The target is an iron-sulfur protein of an NAD(P)-dependent iron-only hydrogenase from Proteinivoraceae, or possibly one domain of it. Its site is largely helical, with adjoining strand and loop segments, and mixes leucines with charged side chains. The binder is a nanobody (VHH).

Target sequence: MKSLKELRELKEKALENLKLRNAPEGAKVRIHVGMGTCGIASGARDVFLGILEEINKKNLEGVSLIQVGCLGNCYEEPIVKVIYPDKEPEVYTKVNVEKGKEIVKNLKL

Starting nanobody: QVQLVESGGGLAQAGGSLRLSCAASGRISVAYLMAWFRQPPGKEREFVAAGLADFRITYYADSVKGRFTISRDNAKNTVYLQMNSLKPEDTAVYYCAALSLYESESPGARDYWGQGTQVTVSS

The predicted pose of the binder on its target:
Amino acid sequence: MKSLKELRELKEKALENLKLRNAPEGAKVRIHVGMGTCGIASGARDVFLGILEEINKKNLEGVSLIQVGCLGNCYEEPIVKVIYPDKEPEVYTKVNVEKGKEIVKNLKL
Amino acid sequence: QVQLVESGGGLAQAGGSLRLSCAASGRISVAYLMAWFRQPPGKEREFVAAGLADFRITYYADSVKGRFTISRDNAKNTVYLQMNSLKPEDTAVYYCAALSLYESESPGARDYWGQGTQVTVSS
């Protein structure tokens, strides 16, 4: 029987192979979608999925997308944070699905 | 808590078909990757197929592409794997999984795995 660690490793390998997780390799763009309680009520899951769909449609490499806990206050959610290796992070607030897709289209890779 | 229960496994002849079902006991977010893995005798568990974004995005291992189809029925909260043109090499225990796209160390990350269903393909 596989341990939780072994199953998690299998998951992560599969996600890497499907390009749903980029291996840690330094200078890559990271997108964080805040999934606090207020963010979920304001549609953060739909935003996350829209961003993911756009990344896959454009076959973008070097982009990591993760869901994180609260990134701010409820009035600003959904919040999306784009982290570049060599400049200050970009923070977007009150993000809807269309804005999420636009963020992906304008990524500076 | 969500439980995944696979069914539909059994014996098949080479060239035959089987349809596996994976019933979920609770609601699974559309942000989960719904996947099938398999473990052939004496080998490591390997990826077979997956769906994401209400299955608008699907993935297949090269070894099954064109023969297997993943699908879902949201009303029944069930994921299917249609397996056509079966080969003896498809013999394995098949596992359904709901895999979170959170970072593995993130709070709230939770994956669900079924107990597996045996598929045996005779030559």
């Amino acid at each position: 029987m596989k341990s939780l660690k072994e199953l998690r490793e299998l998951k992560e390998k599969a996600l890497e192979n499907l390009k749903l997780r980029n291996a840690p390799e330094g200078a890559k763009v990271r997108i964080h979608v805040g999934m606090g309680t207020c963010g979920i009520a304001s549609g953060a899951r739909d935003v996350f999925l829209g961003i993911l769909e756009e990344i896959n449609k454009k076959n973008l490499e070097g982009v990591s997308l993760i869901q994180v806990g609260c990134l701010g206050n409820c009035y600003e959610e959904p919040i999306v944070k784009v982290i570049y290796p060599d400049k200050e992070p970009e923070v977007y607030t009150k993000v809807n699905v269309e804005k999420g897709k636009e963020i992906v289209k304008n990524l500076k890779l | 808590q969500v439980q995944l229960v696979e069914s539909g496994g059994g014996l098949a002849q080479a060239g035959g078909s089987l349809r596996l079902s994976c019933a979920a006991s609770g609601r699974i977010s559309v942000a989960y990757l719904m996947a099938w893995f398999r473990q052939p005798p004496g080998k490591e568990r390997e990826f077979v197929a997956a769906g994401l974004a209400d299955f608008r995005i699907t993935y297949y291992a090269d070894s099954v592409k064109g023969r297997f189809t993943i699908s879902r029925d949201n009303a029944k909260n069930t994921v299917y794997l249609q397996m056509n043109s079966l080969k003896p090499e498809d013999t394995a225990v098949y596992y359904c999984a709901a895999l979170s796209l959170y970072e593995s160390e993130s709070p709230g990350a939770r994956d669900y795995w079924g107990q597996g269903t045996q598929v045996t393909v005779s030559s």

All structures and outcomes here are model predictions, plausible but untested by experiment. Residues are numbered sequentially along each chain, not by an antibody scheme, and belong to the nanobody unless marked as the target's. Each trial is made on, and compared with, the reference: the best design so far.

## Trial 1: Positions 99 and 104

Leu99→Trp and Ser104→Thr, both in CDR3, make a poorer predicted binder. In the reference, Leu99 rests against target Lys11 and Ser104 against target Arg8. The variant cannot be placed reliably; tryptophan may be too bulky, though threonine could contribute.

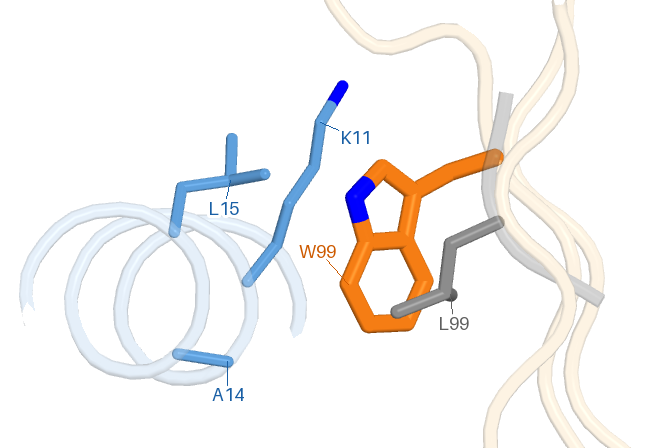
Leu99→Trp near target Lys11, Ala14 and Leu15, with the old side chain gray, the new one orange and target residues blue. Dashes in these pictures mark polar contacts in a single prediction; the description keeps to bonds found in a majority of the models.

## Trial 2: Positions 30, 52, 107 and 109

With Val30→Pro, Leu52→Ile, Pro107→Arg and Ala109→Glu, computed binding goes up. In CDR3, Glu109 forms a salt bridge with target Arg45 where alanine had no lasting contact, while Arg107, like the proline, finds no partner. CDR2's Ile52 keeps target Leu52 and trades target Leu20 for Leu49, which CDR1's Pro30 now only grazes. The new charge pair is a plausible but unisolated cause. All four substitutions enter the reference.

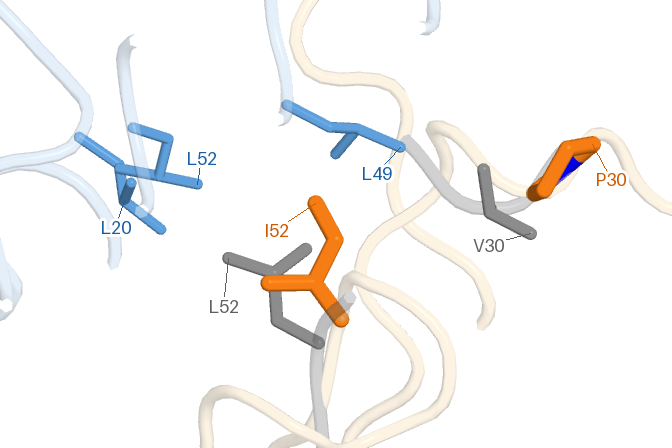
Leu52→Ile and Val30→Pro beside target Leu20, Leu49 and Leu52.

## Trial 3: Positions 52 and 102

Ile52→Leu with Tyr102→Arg ranks worse. Leucine keeps target Leu49 but loses target Leu52. Tyr102 lay against target Met35, Val68 and Gly69 and hydrogen-bonded to the Met35 backbone. Arginine touches target Met35 and Gln67 without that bond, and may fill this surface less well than a flat ring.

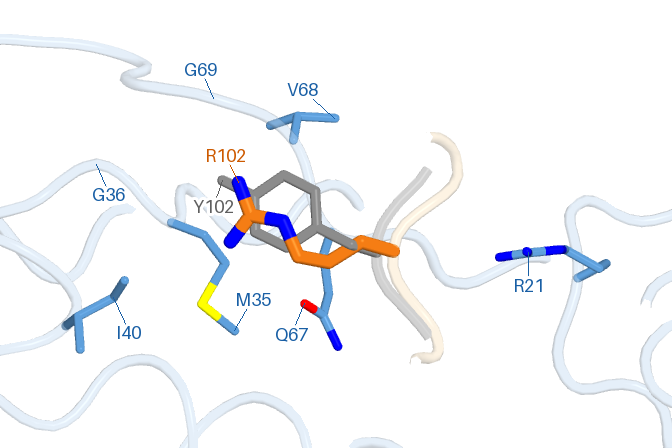
Tyr102→Arg among target Arg21, Met35, Gln67, Val68 and Gly69.

## Trial 4: Positions 101 and 111

Leu101→His and Asp111→Gln are predicted to weaken binding greatly, leaving no dependable pose. Leu101 sat against target Leu15 and Phe48, and Asp111 formed a salt bridge with target Lys11. Either a polar ring in that oily patch or the missing charge could be responsible.

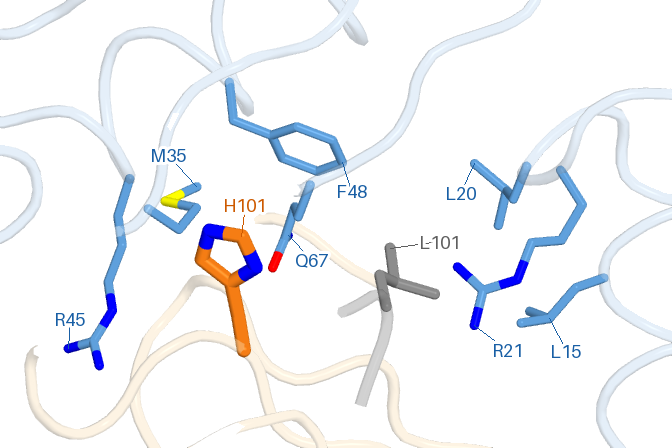
Leu101→His, overlaid on the reference pose, near target Leu15, Leu20 and Phe48.

## Trial 5: Positions 56 and 100

After Arg56→Tyr and Ser100→Ala, computed binding drops sharply and the model finds no convincing complex. CDR2's Arg56 made a salt bridge with target Glu53, which tyrosine cannot replace. Ser100 bonded to target Lys11 through its backbone, which alanine shares, so suspicion falls on position 56.

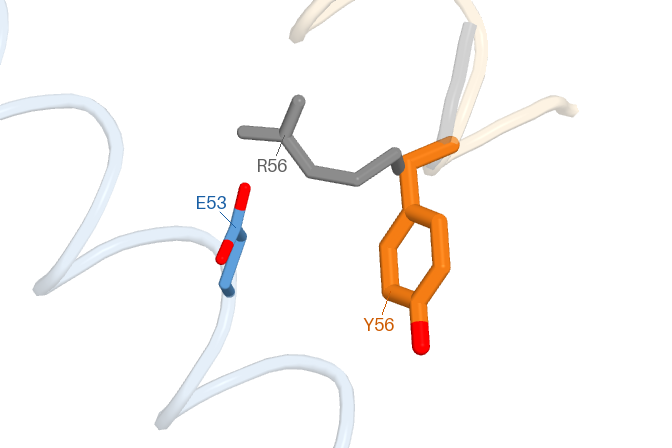
Arg56→Tyr, overlaid on the reference pose, beside target Glu53.

## Trial 6: Positions 105 and 106

Glu105→Gly and Ser106→Gly give a better predicted binder, and both carry forward. Glu105's salt bridge with target Arg8 disappears, Ser106 had no partner, and neither glycine holds the target. Tyr102, however, gains a hydrogen bond to the target Gly69 backbone. Glycine's flexibility may let CDR3 settle more comfortably.

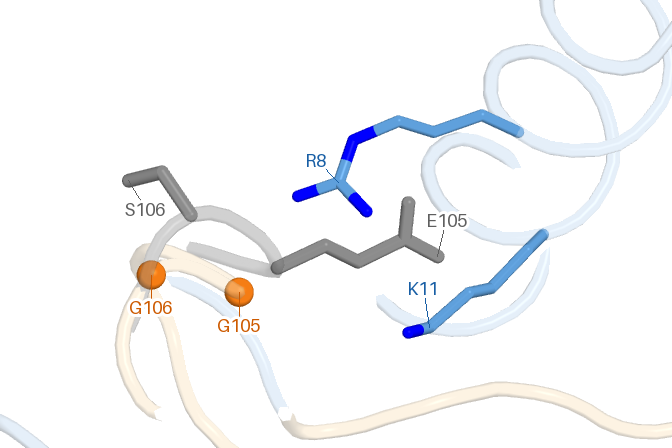
Glu105→Gly and Ser106→Gly near target Arg8 and Lys11.

## Trial 7: Positions 102 and 103

The variant with Tyr102→Arg and Glu103→Pro ranks far worse, and its placement is uncertain. Tyr102 covered target Met35 and Gln67 through Gly69, while Glu103 touched target Val68 and paired backbones with target Gln67. Arginine again removes the ring, and proline, which stiffens the chain and lacks an amide hydrogen, may disrupt that pairing.

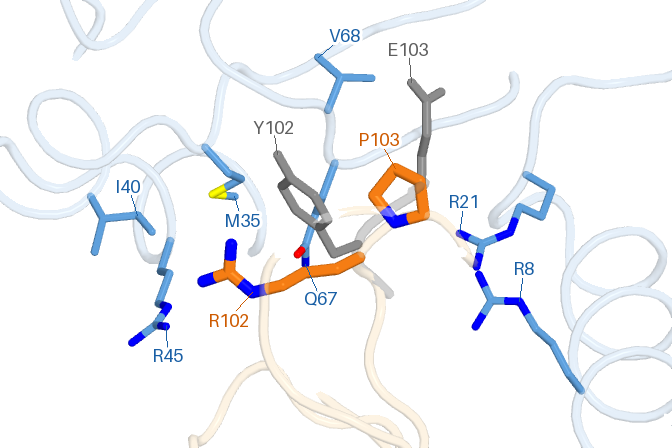
Tyr102→Arg and Glu103→Pro, overlaid on the reference pose, near target Met35, Gln67 and Val68.

## Trial 8: Positions 33 and 111

Leu33→Tyr plus Asp111→Glu is a much poorer predicted binder, with no reliable pose. CDR1's Leu33 only brushed target Leu15, Leu18 and Leu20, yet there may be no room for tyrosine. Glutamate keeps Asp111's charge, but its extra length could misalign the bridge to target Lys11.

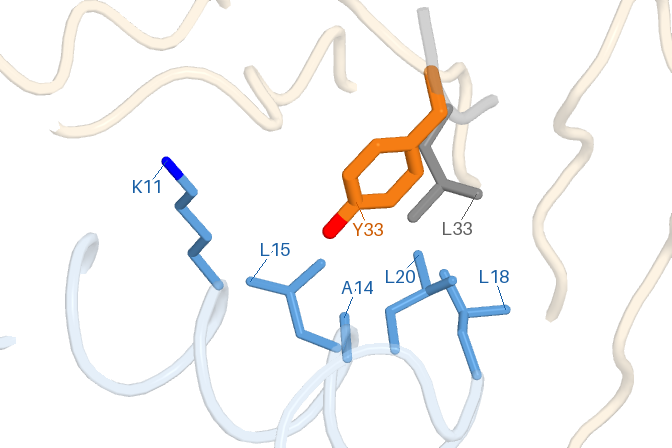
Leu33→Tyr among target Leu15, Leu18 and Leu20.

## Trial 9: Positions 102 and 107

Tyr102→Phe and Arg107→Gly leave computed binding about level, so the reference stands. Phenylalanine gives up tyrosine's hydrogen bonds and shifts from target Val68 and Gly69 toward target Arg45, Phe48 and Leu49. Glu103 loses its pairing with target Gln67 but gains a salt bridge with target Arg21. Neither residue at 107 engages the target. Gains and losses seem to cancel.

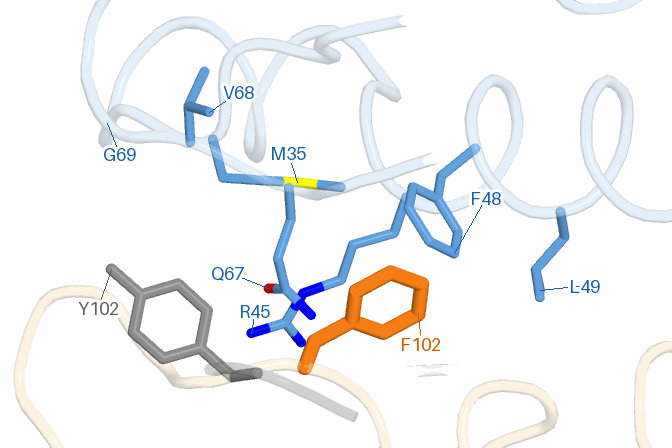
Tyr102→Phe near target Met35, Arg45, Phe48, Leu49 and Gln67.

## Trial 10: Positions 59 and 99

Computed binding goes down with Tyr59→Lys and Leu99→Phe. CDR2's Lys59 keeps tyrosine's contact with target Leu18 and adds Asn17, while Phe99 reaches target Ala14 as well as Lys11. But framework Phe37 and Phe47 lose target Ala14 and Leu18 respectively, and Leu101 loses target Leu15. The new contacts seem to displace better ones.

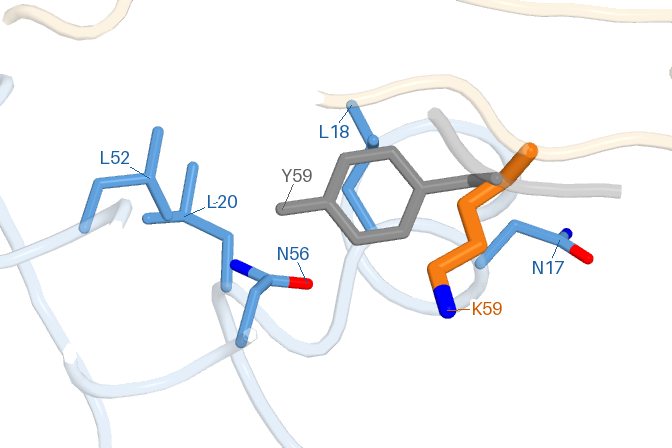
Tyr59→Lys beside target Asn17, Leu18 and Leu20.

## Trial 11: Positions 99 and 107

Leu99→Asp with Arg107→Ser ranks much worse and yields no trustworthy complex. Arg107 had no stable partner, which points toward position 99. An acid beside target Lys11 looks attractive, but leucine probably packs along the lysine's hydrocarbon stem, a job aspartate does poorly.

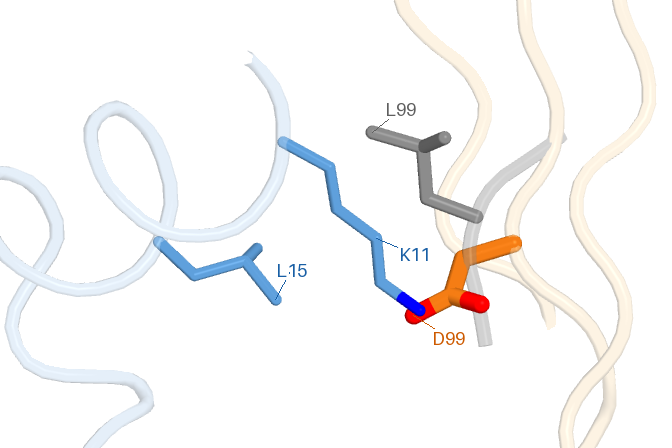
Leu99→Asp, overlaid on the reference pose, near target Lys11 and Leu15.

## Trial 12: Positions 29, 57, 59 and 107

Together, Ser29→Asp, Ile57→Leu, Tyr59→Leu and Arg107→Lys are predicted to weaken binding substantially. CDR1's Asp29 turns a glancing contact with target Arg45 into a salt bridge. Leu57 keeps target Leu52, Glu53 and Asn56, Leu59 keeps target Leu18, and position 107 stays free. Elsewhere, Ile52 loses target Leu49 and Tyr102 loses target Gly69. These shifts only partly explain so large a fall.

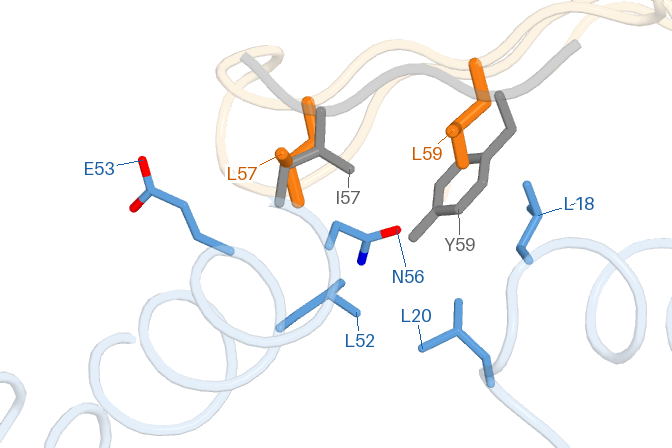
Ile57→Leu and Tyr59→Leu near target Leu18, Leu52, Glu53 and Asn56.

## Trial 13: Positions 52, 102, 107 and 110

Ile52→Leu, Tyr102→Phe, Arg107→Gly and Arg110→Lys rank about the same, and are not kept. Leucine again loses target Leu52, phenylalanine again moves toward target Phe48 and Leu49, and positions 107 and 110 hold nothing. Since Ile52→Leu is tolerated here, Tyr102→Arg is the likelier cause of the decline in trial 3.

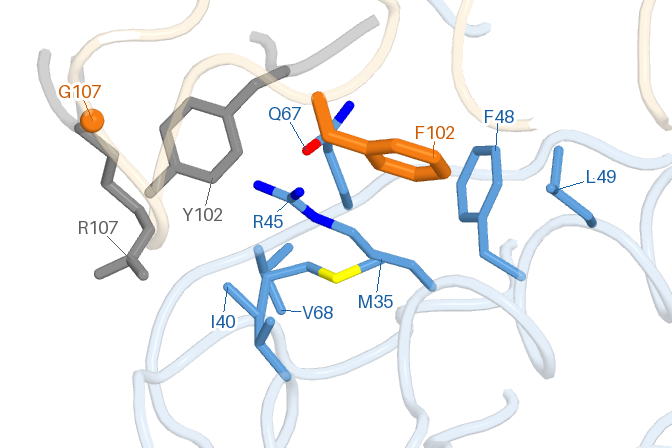
Tyr102→Phe and Arg107→Gly with target Met35, Ile40, Phe48 and Leu49.

## Trial 14: Positions 59 and 111

Tyr59→Val and Asp111→Ser send computed binding steeply down. Serine, short and neutral, loses both the packing and the salt bridge with target Lys11. Valine touches target Asn17 and Leu18, but Phe37 and Phe47 lose the same partners as in trial 10. That repetition suggests Tyr59 helps keep the framework seated.

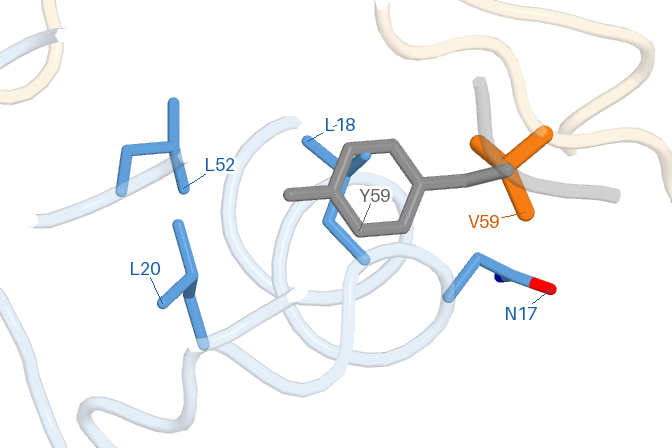
Tyr59→Val beside target Asn17, Leu18 and Leu20.

## Trial 15: Positions 100 and 110

Ser100→Ala and Arg110→Lys are predicted to strengthen binding, and this design becomes the reference. Alanine preserves the backbone hydrogen bond to target Lys11, and neither residue at 110 holds the target. Tyr102 even loses its bonds to target Arg21 and Gly69, so the contacts do not explain the gain. Alanine's success here further implicates Arg56→Tyr in trial 5.

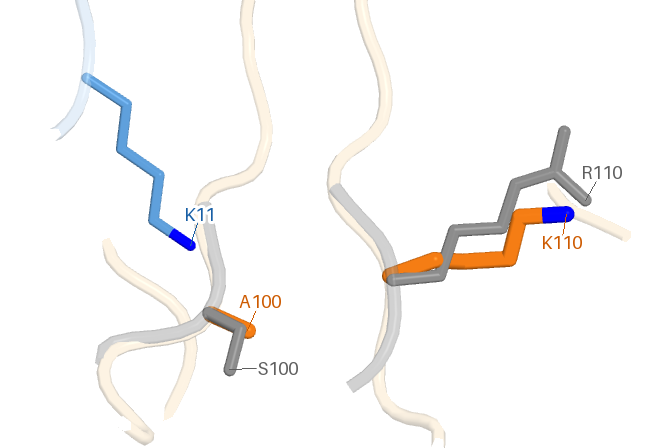
Ser100→Ala and Arg110→Lys, shown with target Lys11.

## Trial 16: Positions 31 and 107

A poorer predicted binder results from Ala31→Ser and Arg107→Ser. In the current reference, Arg107 hydrogen-bonds to the target Met35 backbone, which serine does not reach. CDR1's Ala31 rested on target Arg45, whereas Ser31 only skims it and target Leu49. Either loss could matter.

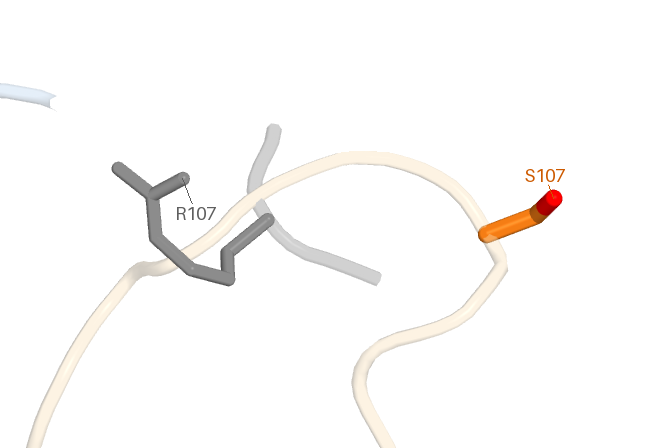
Arg107→Ser, with the reference overlaid on the new pose and no target residue near enough to draw.

## Trial 17: Positions 30 and 54

Pro30→Val and Asp54→Asn rank far worse. Valine packs more fully on target Leu49 than proline does, and CDR2's position 54 has no firm contact before or after. Tyr102, though, loses target Val68, Gly69 and its bond to Gln67. The cause may be indirect, with proline or aspartate helping to shape its loop.

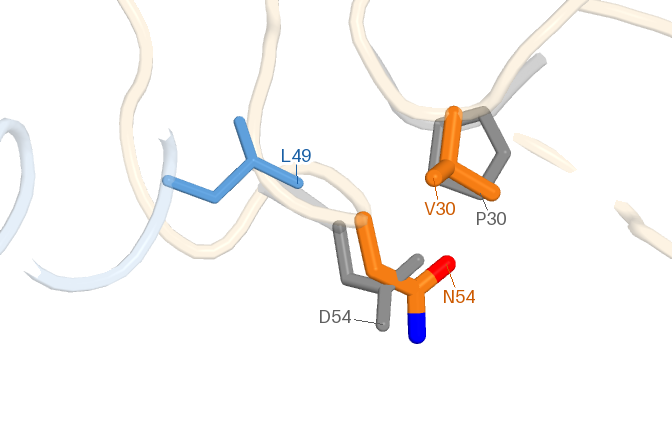
Pro30→Val and Asp54→Asn, shown with target Leu49.

## Trial 18: Positions 56, 59, 101 and 109

With Arg56→Gln, Tyr59→Leu, Leu101→Tyr and Glu109→Pro, computed binding falls heavily and no pose is convincing. The charges that paired with target Glu53 and Arg45 are gone, as is the ring on target Leu18. Tyrosine may also crowd Leu101's place among target Leu15, Leu20 and Phe48. These effects cannot be separated.

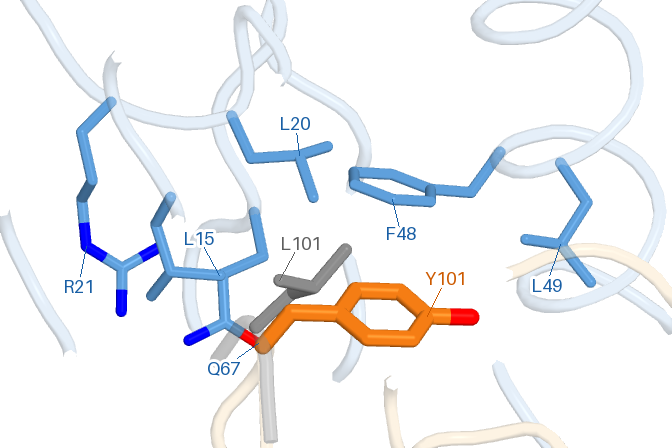
Leu101→Tyr among target Leu15, Leu20, Arg21 and Phe48.

## Trial 19: Positions 101 and 107

Leu101→Ile and Arg107→Tyr make a far poorer predicted binder. Isoleucine keeps target Phe48 and the backbone bond to target Arg21 but loses target Leu15 and Leu20, perhaps because it branches closer to the backbone. Tyr107 exchanges arginine's bond to target Met35 for contact with target Ile40, and Tyr102 slips off target Val68 and Gly69.

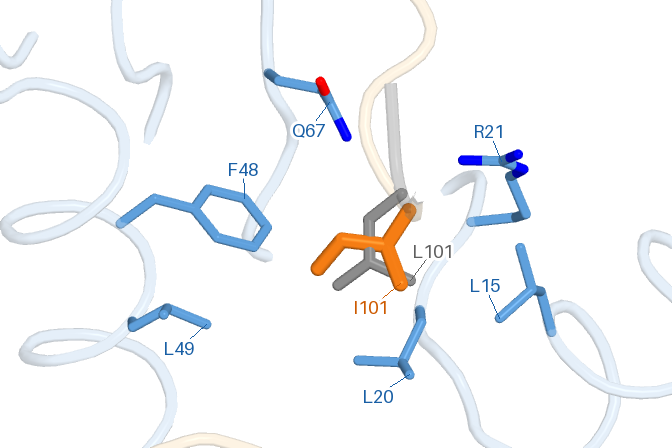
Leu101→Ile among target Leu15, Leu20, Arg21 and Phe48.

## The final design and what the target favors

The best design is that of trial 15, carrying Val30→Pro, Leu52→Ile, Ser100→Ala, Glu105→Gly, Ser106→Gly, Pro107→Arg, Ala109→Glu and Arg110→Lys. It ranks far better than the start, though its predicted interface is only moderately confident.

Final nanobody: QVQLVESGGGLAQAGGSLRLSCAASGRISPAYLMAWFRQPPGKEREFVAAGIADFRITYYADSVKGRFTISRDNAKNTVYLQMNSLKPEDTAVYYCAALALYESGGRGEKDYWGQGTQVTVSS

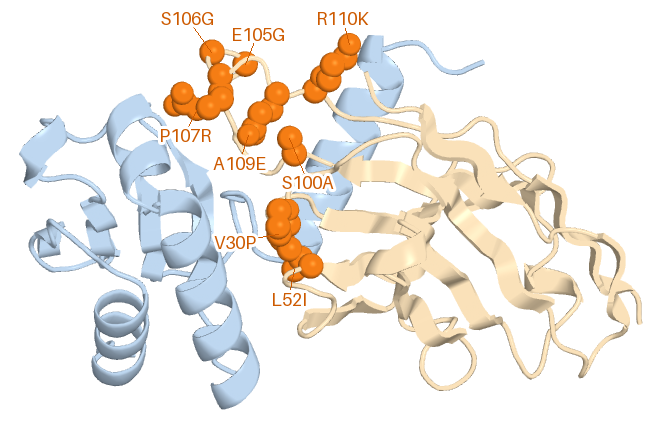
The final complex, with the target pale blue, the nanobody pale orange and side chains that differ from the start as orange spheres.

The predictions favor a closely fitted nonpolar core: Leu101 among target Leu15, Leu20 and Phe48, Leu99 along target Lys11, and an aromatic ring at 102, tyrosine or phenylalanine, by target Met35. Tyr59 covers target Leu18, while Ile52 and Ile57 meet target Leu52. Framework Phe37, Phe47 and Trp113, never varied, line the target helix from Leu7 to Leu18.

Around this core, they favor complementary charges: Asp111 for target Lys11, Arg56 for target Glu53 and Glu109 for target Arg45. Proline at 30, alanine at 100, glycines at 105 and 106, and arginine at 107 also belong to the best combination, though no substitution was tested alone.

The same predictions argue against aromatic or acidic residues at 99, arginine at 102, a nonaromatic residue at 59, and removing those charges. Even close replacements, isoleucine at 101 or glutamate at 111, appear only in much poorer predicted binders. A new contact or salt bridge is not enough if it unseats the surrounding packing.